Designing a minibinder against a LAGLIDADG homing endonuclease domain

How do you hold a surface where hydrophobic side chains lie among lysines, arginines and glutamates? A binder has to cover the greasy parts while compensating the charged groups for any water they lose. That is the problem at this site on our target, a homing endonuclease LAGLIDADG domain-containing protein from the Patescibacteria group.

Here is the target: MNTKAISEIKNSLFLTERQREIIFGTLLGDGHLETQNSGKTYRLKIEHCDAQREYLEWFYQEFKSWTPSQPYTKVKNGNVYVGIRTYSHESLQTYGKIFYRQGQKVIPKVIEKLLTPLSLAIWFMDDGSLKSNKHRTYIIHTLGYKRDELEKVQKVLFKKFDLQTSLHRQKEKYWRLYVQSPSADKFKRLVEPYILPSMRYKLGNKNA

And here is our starting design, a helical minibinder of 66 residues: MTDEEFVDMAVDRAFDLAEKYPEKESGRALQAFVERRYRGSGMMRVLRRFAIDVRKGRELKERERQ

Nothing here comes from the bench: structures and binding outcomes alike are computed. Each candidate carries two swaps in the binder and is compared with the baseline, the best design so far, which changes only when a candidate beats it.

1. F15H with G57S is a predicted loss for binding. In the binder's first helix, F15 rests against the target's K113 and L114, while G57, in its third helix, has no lasting contact. The candidate cannot be placed with confidence. Smaller, more polar histidine may cover that patch poorly, though the serine could also matter.

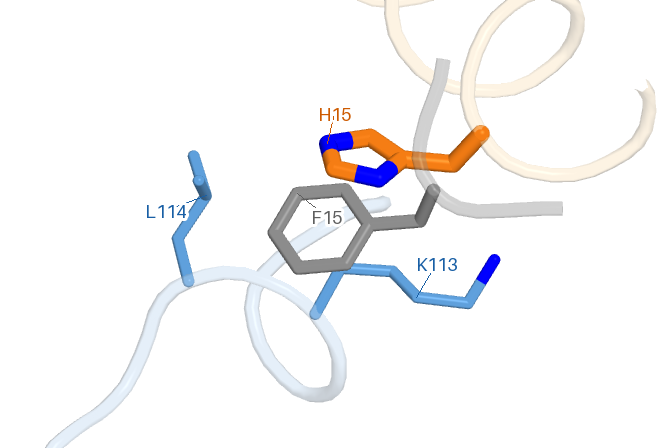
F15H overlaid on the earlier pose near target K113 and L114, with the old side chain gray, the new one orange and target residues blue. Throughout, dashed lines are the polar contacts of just the one model drawn; some don't hold up in repeat predictions, and the text doesn't count them.

2. According to the prediction, D8E with V54F makes the binder far better at holding the target. In the first helix, D8 forms a salt bridge with the target's R101; glutamate, one carbon longer, lies against target K109 and V110 instead. In the third helix, F54 grazes target R20, where valine had no steady partner. The pose also shifts, so we cannot divide the credit. Both swaps enter the baseline.

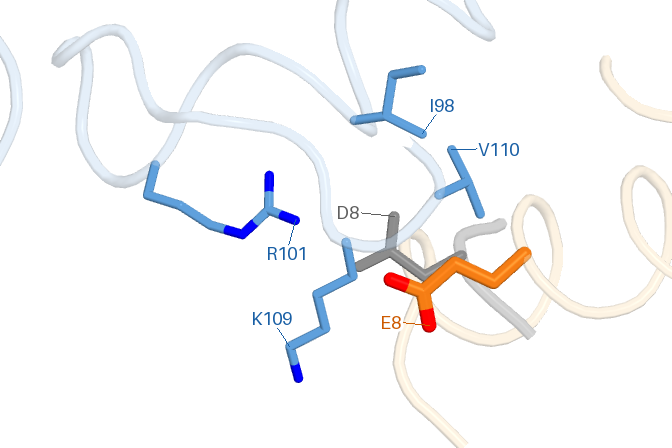
D8E among target residues I98, R101, K109 and V110.

3. Engineer E8Q and M43Q into this binder, and the target is expected to find it a much looser partner. Q8 keeps target V110 but loses K109, and binder loop residue 43 lets go of target K97. The salt bridge from binder R45 to target E90 also disappears. Position 8 may need its charge, since glutamine is nearly the same size.

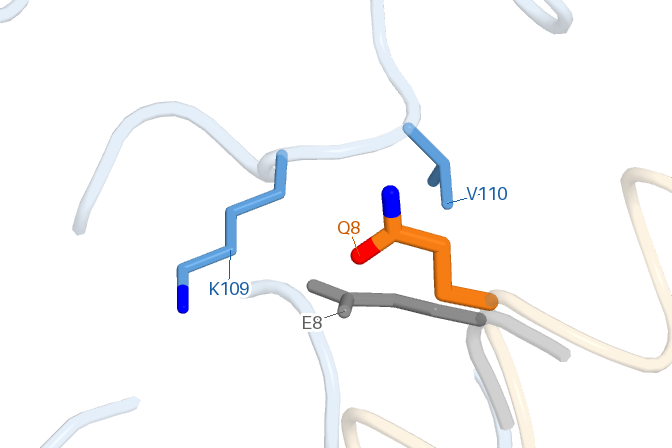
E8Q beside target K109 and V110.

4. What happens to predicted binding with D3E and E8D is that it drops sharply. In the first helix, E3 turns a glancing contact with target K97 into a salt bridge, and D8 pairs with target R101 while giving up K109. So added salt bridges guarantee nothing; glutamate's reach at position 8 may be worth more.

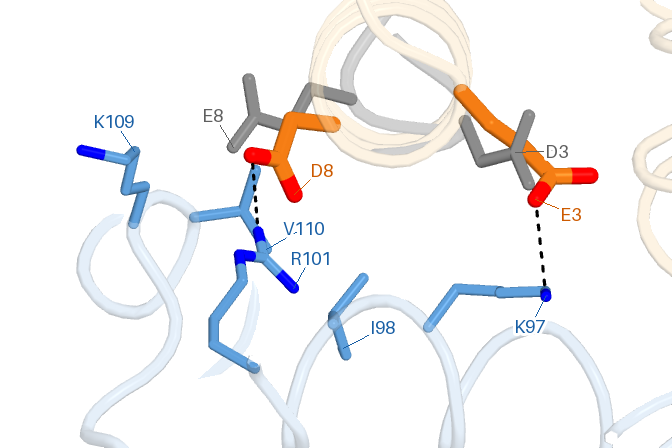
E8D and D3E with target K97, I98, R101, K109 and V110.

5. F15D with V46N is a large loss for modelled binding. The baseline sets F15 against target K113 and L114, and third-helix V46 against target Q93. With both made polar, no reliable pose emerges, plausibly because aspartate and asparagine are costly to pull out of water.

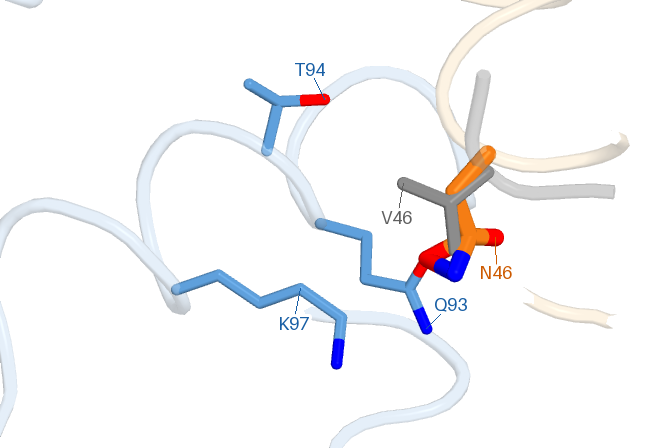
V46N near target Q93, T94 and K97.

6. By the prediction, M43Q with L60A gives the binder a far better hold. Q43 only brushes target K97, where methionine was packed, and third-helix A60 keeps leucine's faint contact with target F14 but not T16. Those lighter contacts hardly explain the gain. It may arise at binder E8, which now also meets target I98 and P108 and hydrogen-bonds to the backbone of K109. We carry both swaps forward.

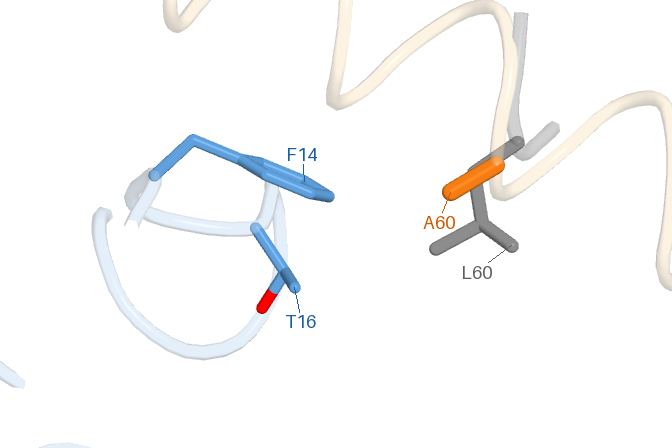
L60A beside target F14 and T16.

7. With R45E and F54K built in, the target is predicted to find a much looser partner. The binder's third-helix R45 pairs with target E90, and its F54 skims target R20. The candidate has no dependable pose, but each swap would bring like charges together, so repulsion is a reasonable guess.

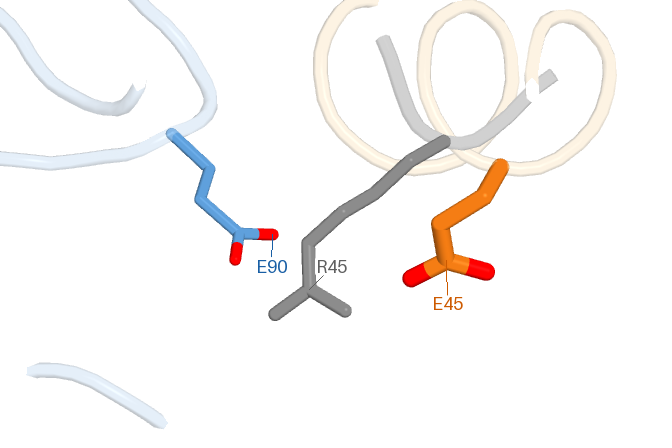
R45E overlaid on the earlier pose, with target E90.

8. With E4Q and F54Y, computed binding goes a long way down. First-helix E4 lies against target K97 and R101, whereas Q4 just hydrogen-bonds to R101. Y54, like phenylalanine, grazes target R20. Meanwhile binder E8 loses target P108 and its hydrogen bonds to the K109 and V110 backbone, so part of the damage may be indirect.

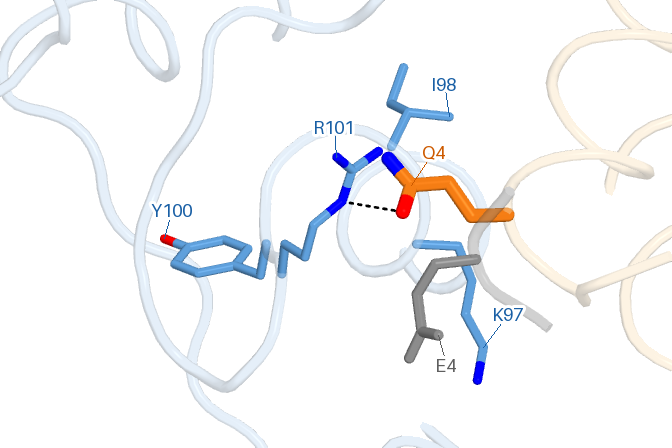
E4Q among target K97, I98, Y100 and R101.

9. E4D with Q43D is a heavy predicted loss. In the baseline, E4 leans on target K97 and R101, and Q43 just reaches K97. Aspartates might seem suited to those positive neighbours, yet no trustworthy pose results. Perhaps the shorter side chains offer too little surface for packing.

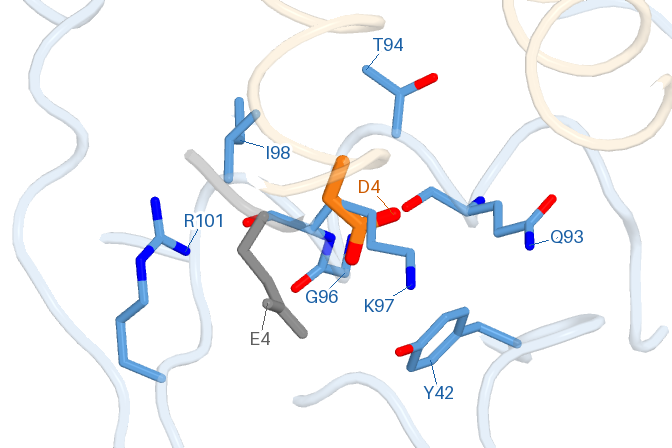
E4D overlaid on the earlier pose, with target residues including K97, I98 and R101.

10. According to the prediction, E8D with R45V makes the binder far worse at holding the target. Baseline E8 nestles among target I98, P108, K109 and V110, pairs with R101, and hydrogen-bonds to the K109 and V110 backbone. Aspartate may fall short of that niche, and valine cannot replace R45's salt bridge to target E90. The candidate's placement is too uncertain to check either idea.

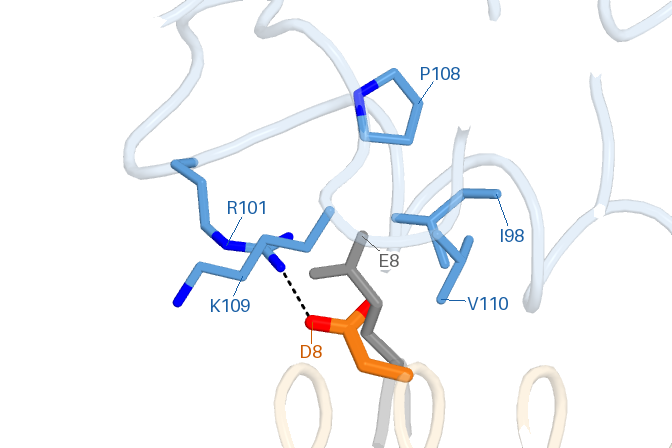
E8D with target I98, R101, P108, K109 and V110.

11. If E4K and M44Y go into this binder, the target is expected to find it a tighter partner. K4 keeps target K97 and adds packing and a backbone hydrogen bond at I98, despite the like charge of nearby R101. Third-helix position 44 has no steady contact before or after. Binder D3 gains a salt bridge to target K97, which binder V46 now touches too. These gains apparently outweigh E8 losing target P108, its R101 salt bridge and its V110 backbone bond. Both swaps join the baseline.

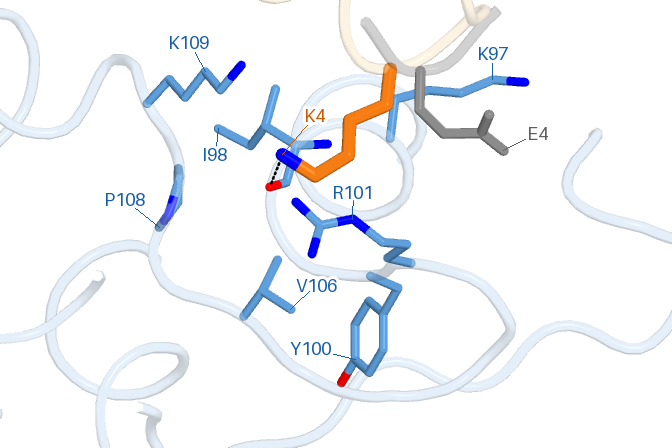
E4K with target residues including K97, I98 and R101.

12. What happens to modelled binding with D12E and V46E is that it falls steeply. First-helix D12 pairs with target K113, and V46 sits against target Q93, T94 and K97. The candidate docks differently, with E12 near target E34, Q36 and R43, and E46 on target V75. Burying a charge at position 46 may make the original pose too costly.

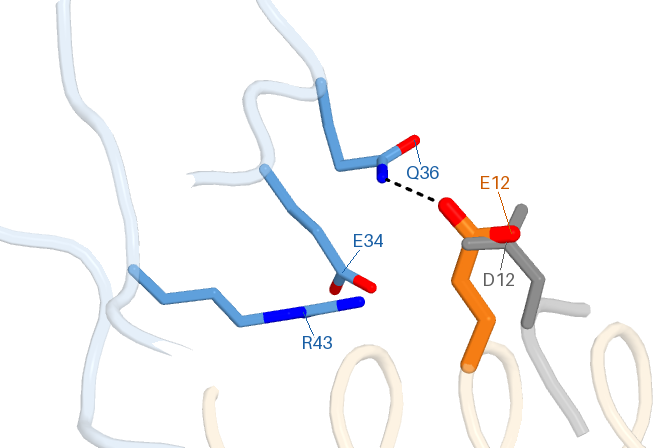
D12E near target E34, Q36 and R43, with the old binder overlaid on the new pose.

13. E8M with D16A is a major loss for predicted binding, and leaves no convincing pose. Methionine is a poor substitute for E8 as a hydrogen-bond partner of the target's K109 backbone, and alanine removes first-helix D16's salt bridge to target K113. Either missing carboxylate could be responsible.

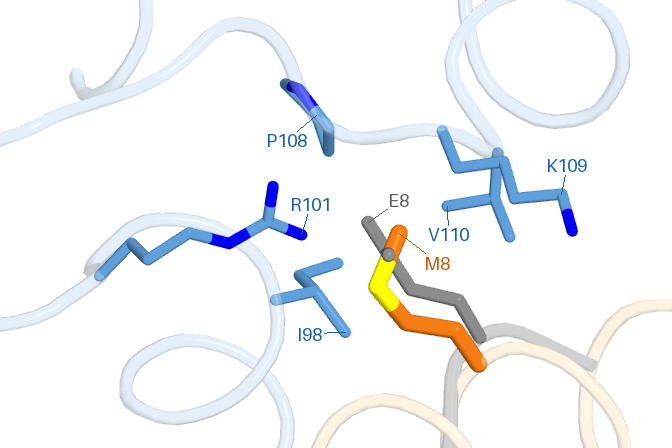
E8M among target I98, R101, P108, K109 and V110.

14. The prediction has D12T with R49V holding the target far less well. T12 only skims target V110 and K113, where aspartate made a salt bridge to K113. In the third helix, V49 still touches target E90 but lacks arginine's salt bridge to it and contact with S91. Losing a charge pair on each helix probably accounts for the decline.

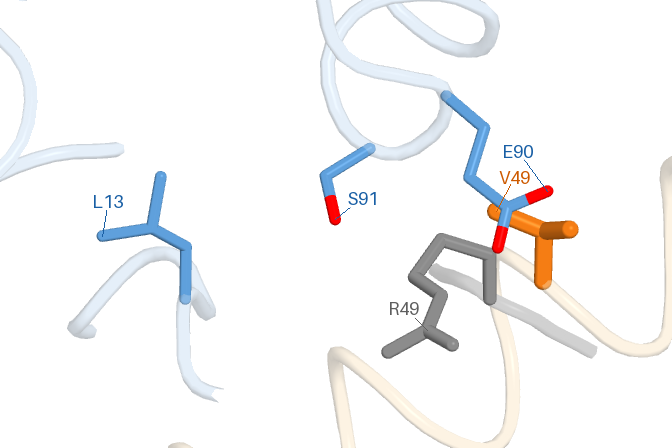
R49V beside target L13, E90 and S91.

15. Put in E8K and F54V, and the target is predicted to find the binder a much looser partner. No pose is well supported. Lysine cannot accept the hydrogen bond that E8 takes from the target's K109 backbone, and valine probably cannot cover target R20 as F54 now does.

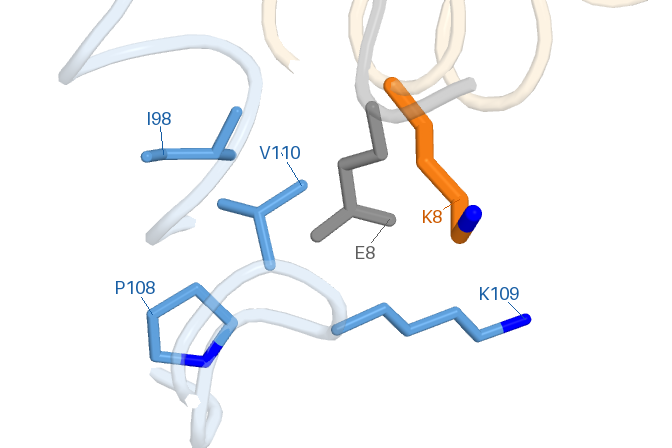
E8K with target I98, P108, K109 and V110.

16. With K4D and V11E, computed binding plunges. The baseline has K4 on target K97 and I98, and first-helix V11 lightly touching target T94 and V110. The candidate moves elsewhere: D4 meets target K76 and N77, while E11 forms salt bridges with target K74 and R85, close to the like-charged E47. The original site may accommodate these acids poorly.

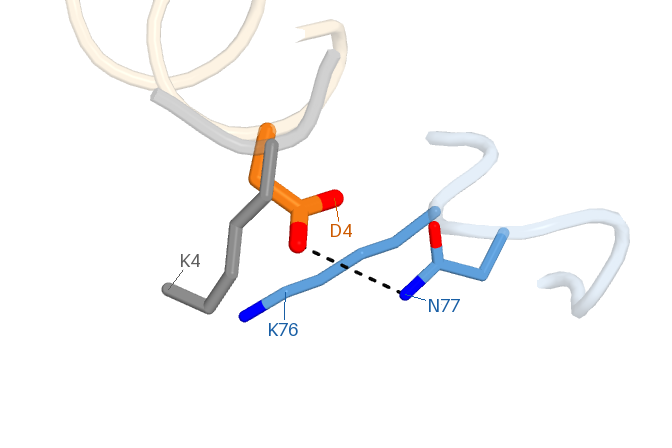
K4D near target K76 and N77, with the old binder overlaid on the new pose.

17. E8N with Q43M is a large predicted loss for binding. The pose changes, and N8 hydrogen-bonds to target K74, away from glutamate's place at I98, K109 and V110. M43 lacks even glutamine's faint contact with target K97. Shorter, neutral asparagine is the likelier culprit, though it is not tested alone.

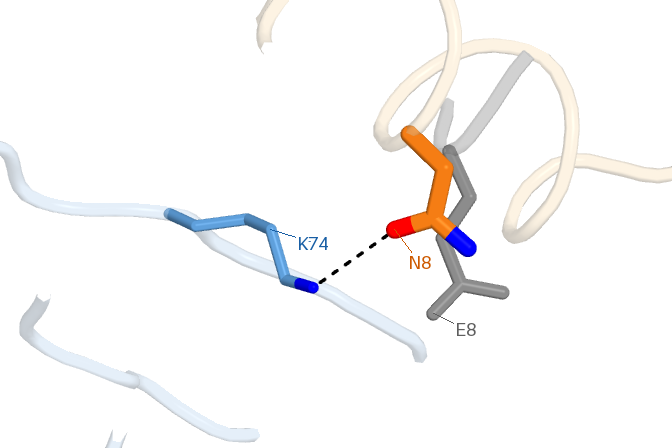
E8N near target K74, with the old binder overlaid on the new pose.

The best design is therefore candidate 11, predicted to bind far better than the start, with a confidently modelled interface. It carries E4K, D8E, M43Q, M44Y, V54F and L60A.

Here is its sequence: MTDKEFVEMAVDRAFDLAEKYPEKESGRALQAFVERRYRGSGQYRVLRRFAIDFRKGREAKERERQ

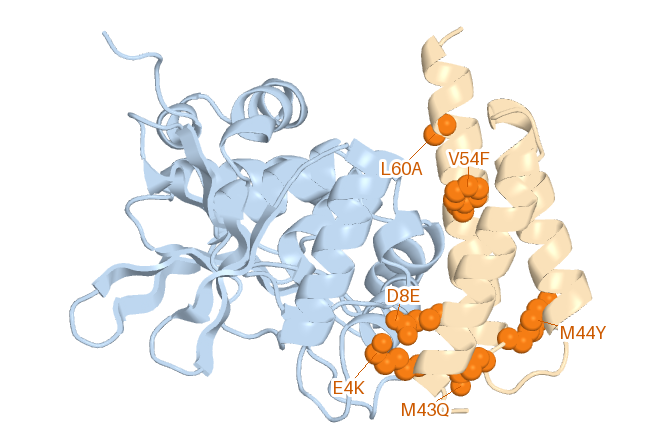
The final complex, with the target pale blue, the binder pale orange and side chains that differ from the start as orange spheres.

So what does this target want? The swaps come in pairs, so lessons about single positions remain inferences. Most consistently, the predictions favor glutamate at binder position 8, reaching the target's K109 and V110 loop; every candidate that replaces it fares much worse. Along the same helix, they favor a long side chain such as lysine at 4 against target K97 and I98, phenylalanine at 15 against target K113 and L114, and aspartates at 3, 12 and 16 to meet the target's lysines.

On the binder's third helix, they favor valine at 46 against target Q93, T94 and K97, arginines at 45 and 49, the latter paired with target E90, and phenylalanine at 54 over target R20. Binder F50 and D53 also contact the target, though no swap tests them. The predictions argue against making the hydrophobic contacts polar, shortening residues 4 and 8, or giving up the charge pairs with target E90 and K113, and they suggest that a new salt bridge is no substitute for a side chain that fits.